User: An arginine sits on a helix of a bacterial antibiotic biosynthesis monooxygenase, in a site that also holds leucines, a methionine and a tyrosine. What suits a nanobody aimed there?

The target is: MGATDPVVVLAHWHTTDDALDTVLAQIAALRPQSLAEPGCLDYQAFQSVLDPTHLVLVEHYRDAAALDEHLASPHYQELVMGRVRPLLTDRQVELLAPAPTS

The starting nanobody is: EVQLVESGGGLVQPGGSLRLSCAASGFNFKYYYLSWVRQAPGKGLEWIGRIDFKGITKYNPSLKSLVTISRDNSKNTLYLQMNSLRAEDTATYYCAREHEYDPGRLDIWGQGTTVTVSS

Predicted structure:
């Protein structure tokens, strides 16, 4: 993945029934702050139909530097690292590239 | 201010032991993977190993018997224990933070601490 290529993040967050409402509240606070970043092009969150405690975030950044700015931001550090990560039982993150256009 | 600061380097005799420390500040230390990397004079970077947020370690196979990485999340400190040191272990030793989303990429580095193994 090149440094100037767009970056798509697919984040899987697994939580518990007891923590779900708190995690959803953090996502609701996180989304508008992420979208306010100049390099964040889209920020969406979904719940699995089969398991409501399994959340998927699909995030789009202009390039790798934009992703780095997101990860360094006060809202990422406070909401994700400070509040969400302690409530997750498991987590997987994938970096994806958009398909080549012809 | 996100920082990593190494300490504990110095002169040690062959066969000796040394423990390096890496003090972290300005980020949520306990949820990051952390690595030690070294650079001998005139050489490229050599990865030593890493420790994940649960304390599970992975080491460079060539160094596995000589080093132990640990962390103390209550003190925001990463450690490197080195034993049976040899002249070829003379290097600047760096601690580094692994990127949250890009595995293997080290995004924050300390300034390094120098270890010299000489009689």
């Amino acid at each position: 993945m090149g440094a100037t290529d767009p970056v798509v993040v697919l984040a899987h967050w697994h939580t518990t029934d007891d923590a779900l409402d708190t995690v959803l509240a953090q996502i609701a606070a996180l989304r508008p702050q992420s979208l306010a970043e100049p390099g964040c092009l889209d920020y969406q969150a979904f719940q699995s139909v089969l398991d409501p405690t399994h959340l998927v975030l699909v995030e789009h950044y202009r390039d790798a530097a934009a992703l780095d700015e997101h990860l360094a931001s006060p809202h990422y550090q406070e909401l994700v690292m400070g509040r969400v990560r302690p409530l997750l039982t498991d987590r997987q993150v994938e970096l994806l590239a958009p398909a080549p256009t012809s | 201010e996100v920082q990593l600061v190494e300490s504990g380097g110095g002169l040690v005799q062959p066969g000796g032991s040394l423990r390096l420390s890496c003090a972290a500040s300005g980020f949520n230390f306990k949820y990051y993977y952390l690595s030690w990397v070294r650079q001998a004079p005139g050489k490229g970077l050599e990865w030593i190993g890493r420790i994940d947020f649960k304390g599970i370690t992975k080491y460079n196979p060539s160094l596995k018997s000589l080093v132990t990485i640990s962390r103390d999340n209550s003190k925001n400190t990463l450690y490197l224990q080195m034993n049976s040191l040899r002249a070829e272990d003379t290097a600047t030793y760096y601690c580094a933070r692994e990127h949250e989303y890009d595995p293997g990429r080290l995004d924050i580095w300390g300034q390094g601490t120098t270890v010299t193994v000489s009689s």

Model: Mutations offer clues, with each variant compared against the running best. Nothing here is measured in a lab: the structures are predictions, and each effect is a model's judgment of the interface. Numbering runs sequentially along each chain, without an antibody scheme.

User: What happens with leucine in place of both Asn28 and Tyr32, in the binder's CDR1 loop?

Model: The starting design has no reliable placement on the target, so its contacts are unknown. This variant is less likely to bind, by the model. Its placement is uncertain too, and neither mutation can be blamed alone.

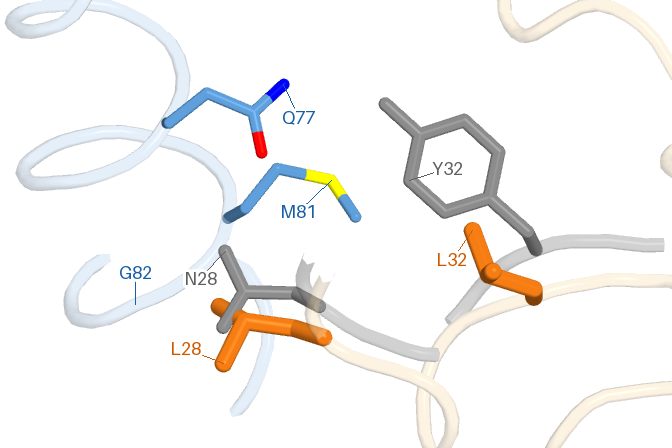
Leucine in place of Asn28 and Tyr32, with old side chains gray, new ones orange, and target Gln77, Met81 and Gly82 blue. These views use one predicted model apiece and draw its polar contacts as dashes; the text goes by what most predictions agree on, which may be fewer bonds.

User: And alanine in place of Arg105, in CDR3?

Model: The model makes binding less likely. A long, positive side chain is gone, but no dependable contacts explain the loss.

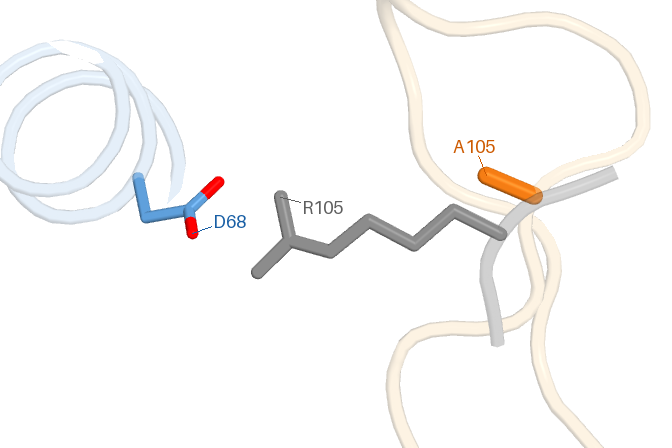
Alanine in place of Arg105, with target Asp68.

User: What about isoleucine in place of Asn28?

Model: Predicted binding is about as likely as before, despite the switch from polar to hydrophobic. The mutation is not kept.

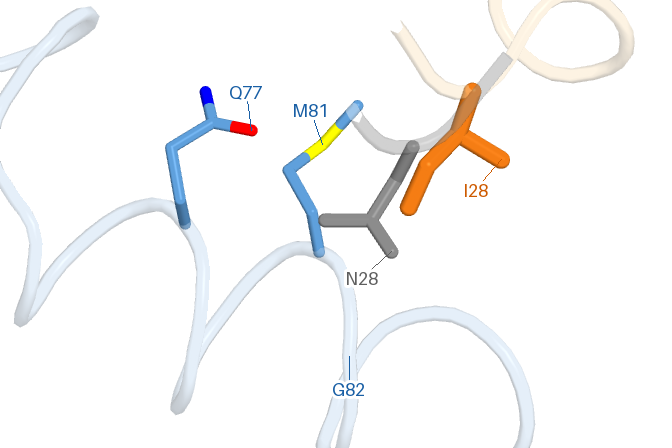
Isoleucine in place of Asn28, with target Gln77, Met81 and Gly82.

User: Serine in place of Asn28?

Model: Again the model sees little difference, suggesting that this position tolerates varied side chains in the starting design.

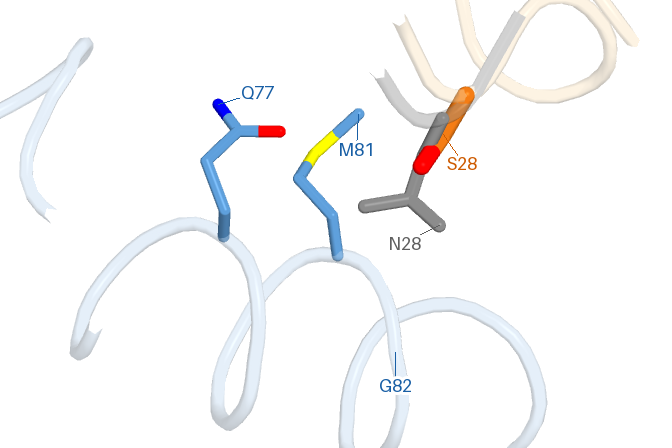
Serine in place of Asn28, with target Gln77, Met81 and Gly82.

User: How does glycine in place of Arg105 fare?

Model: By the model, it is less likely to bind. Glycine and alanine both remove arginine's reach and charge, so either property may matter.

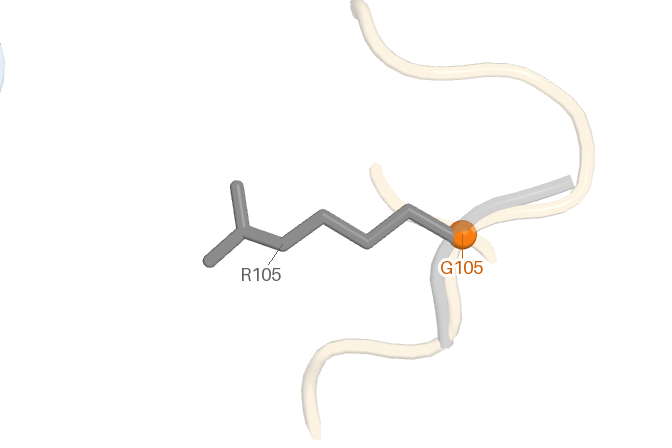
Glycine in place of Arg105, with the old binder laid onto the new pose.

User: Aspartate in place of Tyr31, in CDR1?

Model: The predicted chance of binding falls. A small acid replaces an aromatic ring, though the pose is too uncertain to show why that hurts.

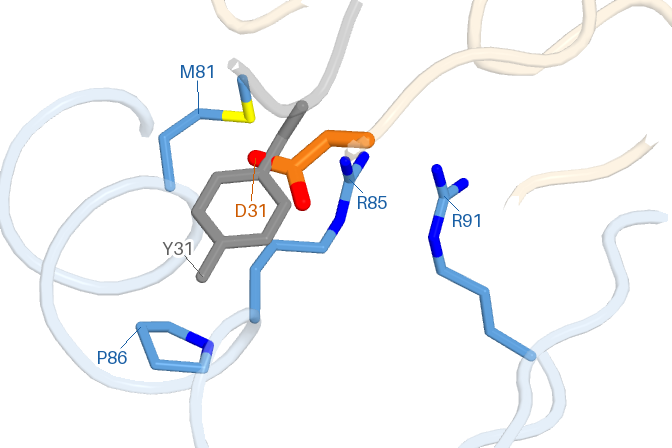
Aspartate in place of Tyr31, with target Met81, Arg85, Pro86 and Arg91.

User: What about leucine in place of Phe53, in CDR2, with arginine in place of Tyr101, in CDR3?

Model: This variant is modelled as less likely to bind. Two aromatic rings go at once, and their effects cannot be separated.

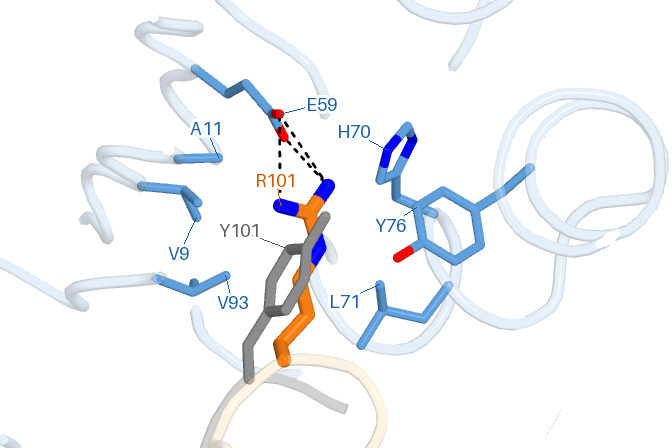
Arginine in place of Tyr101, with target residues including Leu71, Tyr76 and Val93.

User: Leucine in place of Phe27 together with proline in place of Asn28?

Model: Binding becomes less likely in the prediction. Either losing the ring or constraining the backbone could reshape CDR1, but that is conjecture.

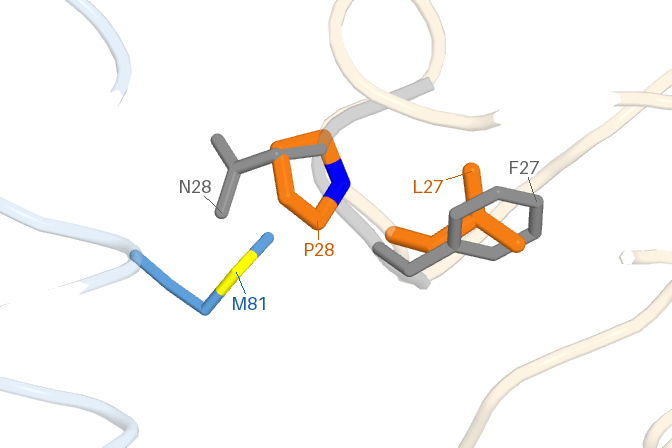
Leucine in place of Phe27 and proline in place of Asn28, with target Met81 and the old binder laid onto the new pose.

User: Phenylalanine in place of Asp102, in CDR3?

Model: Trading this acid for a bulky ring leaves the nanobody less likely to bind, by the model. No trustworthy pose supplies a reason.

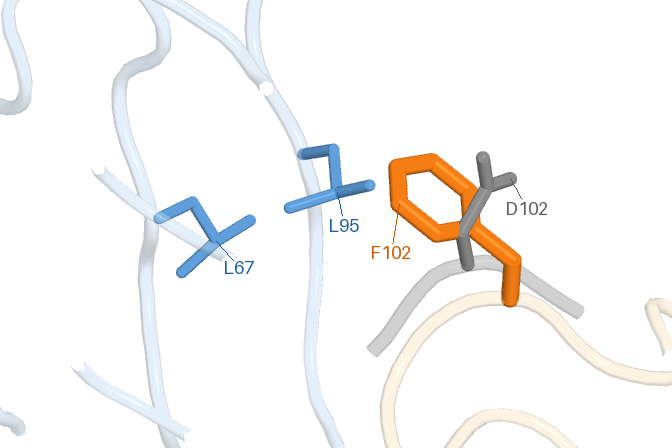
Phenylalanine in place of Asp102, with target Leu67 and Leu95.

User: And phenylalanine in place of Tyr101?

Model: The modelled prospect of binding is essentially unchanged, so the tyrosine's hydroxyl seems dispensable here.

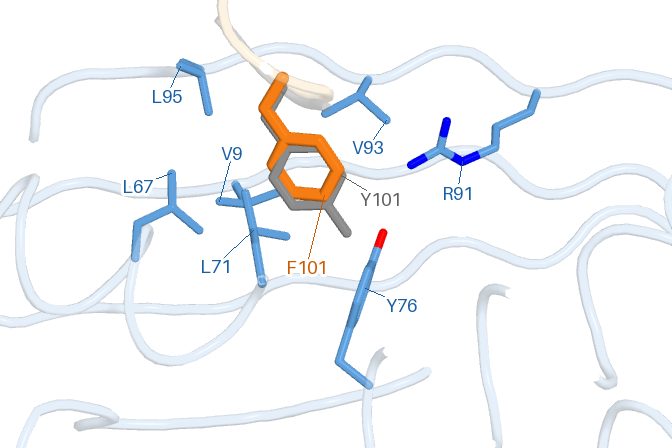
Phenylalanine in place of Tyr101, with target residues including Leu67, Leu71 and Val93.

User: Isoleucine in place of Tyr31?

Model: The model rates it less likely to bind. Neither an acid nor a branched hydrocarbon stands in for this tyrosine, hinting that its ring matters. The starting design is still the running best.

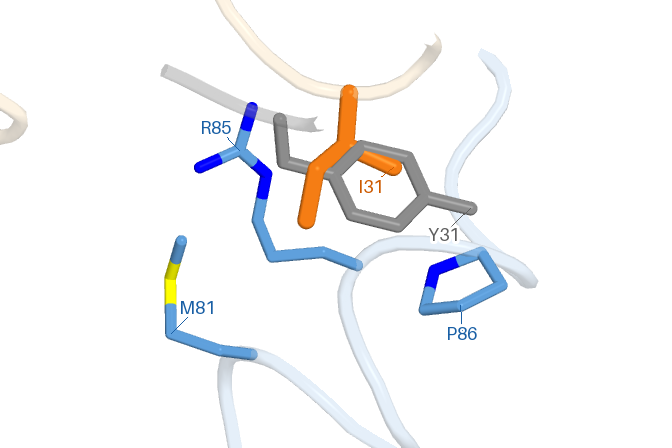
Isoleucine in place of Tyr31, with target Met81, Arg85 and Pro86.

User: What about threonine in place of Lys58, in CDR2, plus tyrosine in place of His99, in CDR3?

Model: Neither old residue has contacts that can be trusted. The variant is more likely to bind, by the model, and becomes the running best with both mutations. Tyr99 rests against target Leu71, while Thr58 makes no consistent contact with the target. A larger ring covering a hydrophobic leucine is a plausible reason, but neither mutation is tested alone.

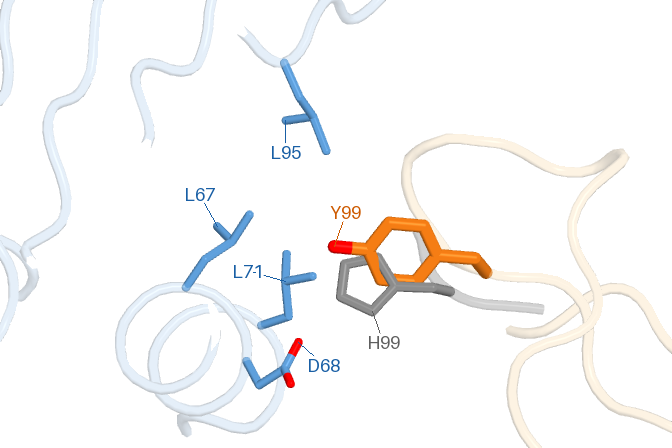
Tyrosine in place of His99, with target Leu67, Asp68, Leu71 and Leu95.

User: On that background, what does aspartate in place of Tyr33 do?

Model: Tyr33, in CDR1, has no lasting contact with the target. With aspartate, the model finds binding far more likely, and this variant takes over as the running best. Asp33 forms a salt bridge with target Arg85, which loses its bridge to binder Glu100. Binder Asn28 also gains a hydrogen bond to target Gln77. The short acid probably offers the positive arginine a better placed partner, and may help CDR1 settle against the target.

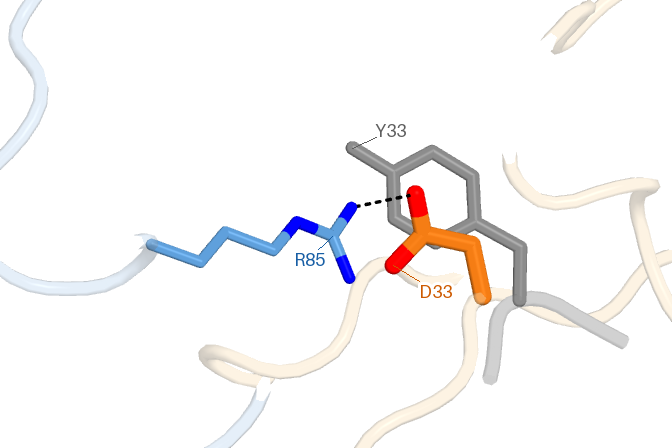
Aspartate in place of Tyr33, with target Arg85.

User: Tyrosine in place of Phe53?

Model: Phe53 lies against target Arg85 and Pro86. The variant is about equally likely to bind, by the model, so phenylalanine stays. Tyr53 touches Arg85 but not Pro86, and binder Glu100 regains its bridge to Arg85. Either ring can apparently cover the arginine, with no clear benefit from the hydroxyl.

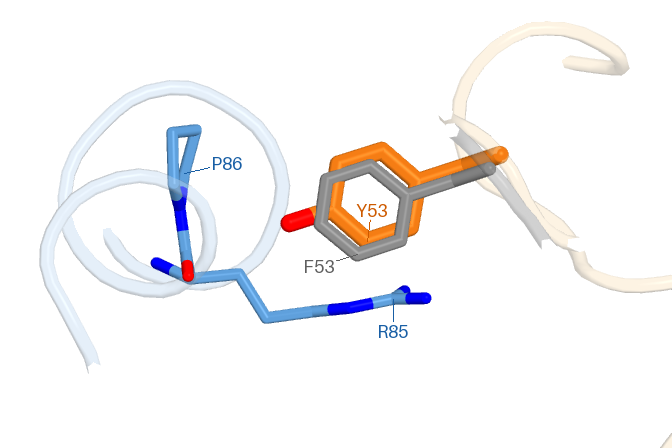
Tyrosine in place of Phe53, with target Arg85 and Pro86.

User: And glutamate in place of Phe53?

Model: This removes the same ring from target Arg85 and Pro86. Binding is predicted to be less likely, and the running best stands. Glu53 and binder Glu100 both form salt bridges with Arg85, while binder Asp33 loses its own. The acids may be competing for one arginine, and the new bridges seemingly cannot repay the lost packing and displaced aspartate.

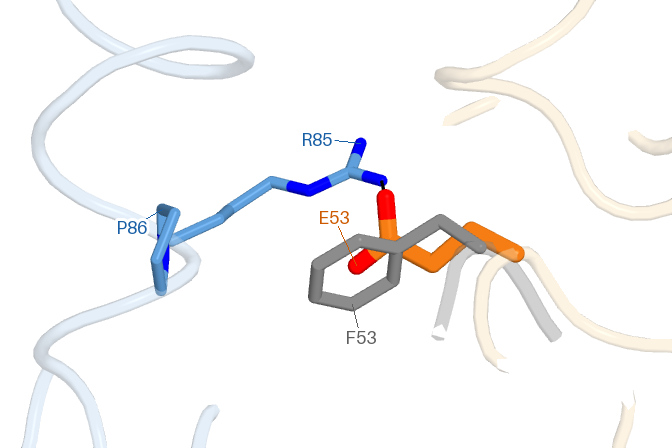
Glutamate in place of Phe53, with target Arg85 and Pro86.

User: What about leucine in place of Tyr101?

Model: Tyr101 contacts target Val9, Leu67, Leu71, Tyr76, Val93 and Leu95, a largely hydrophobic patch. The leucine variant is more likely to bind, by the model, and becomes the running best. Leu101 nestles against just Leu67, Leu71 and Val93, so wider contact does not explain the gain. A smaller, wholly nonpolar side chain may fit better. Shape seems more relevant than losing the hydroxyl, since phenylalanine makes little difference, albeit in the starting design.

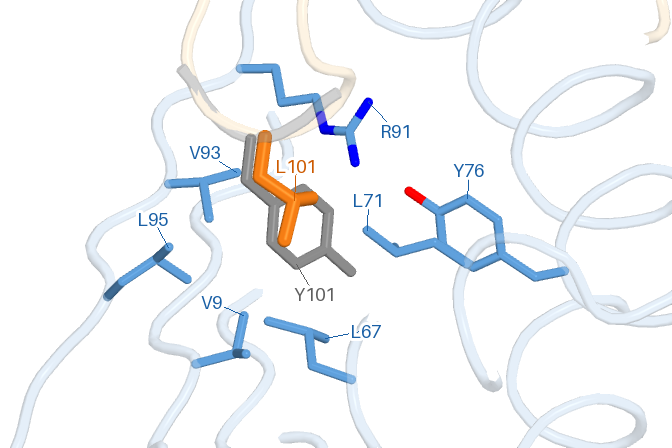
Leucine in place of Tyr101, with target residues including Leu67, Leu71 and Val93.

User: Which design is best overall?

Model: The one carrying aspartate in place of Tyr33, threonine in place of Lys58, tyrosine in place of His99 and leucine in place of Tyr101. By the model, it is far more likely to bind than the start, though confidence in its predicted interface is only moderate.

Its sequence is: EVQLVESGGGLVQPGGSLRLSCAASGFNFKYYDLSWVRQAPGKGLEWIGRIDFKGITTYNPSLKSLVTISRDNSKNTLYLQMNSLRAEDTATYYCAREYELDPGRLDIWGQGTTVTVSS

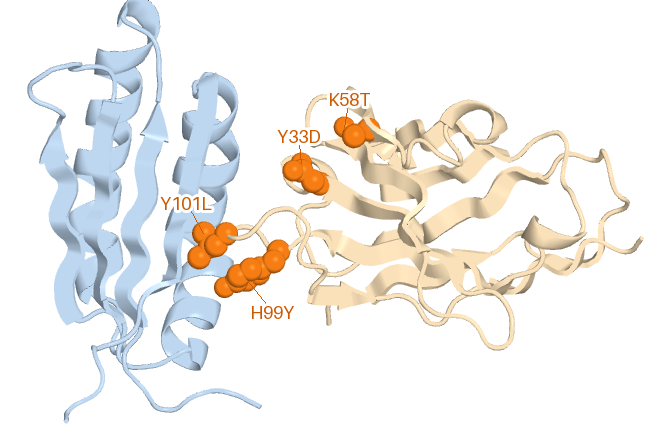
The whole final complex, with the target pale blue, the binder pale orange and side chains that differ from the start as orange spheres.

User: So what does this target want from a binder?

Model: Around target Arg85, the predictions favor a short acid at binder position 33 for the salt bridge and an aromatic ring at 53 for packing. They also favor keeping binder Tyr31, which lies against target Gln77, Met81 and Gly82 and makes a backbone hydrogen bond with Arg85. Binder Asn28 and Tyr32 both hydrogen bond to Gln77, and Tyr32 touches Met81.

At the target's hydrophobic patch, they favor leucine at binder position 101 and tyrosine at 99, the latter supported only alongside Thr58. Between them, binder Glu100 hydrogen bonds to target Tyr76, rests against it and Met81, and forms a salt bridge with target Arg91, though no variant tests its importance.

The predictions argue against another acid at 53. With less structural support, they also discourage aspartate or isoleucine at 31, phenylalanine at 102, and shrinking binder Arg105 to alanine or glycine.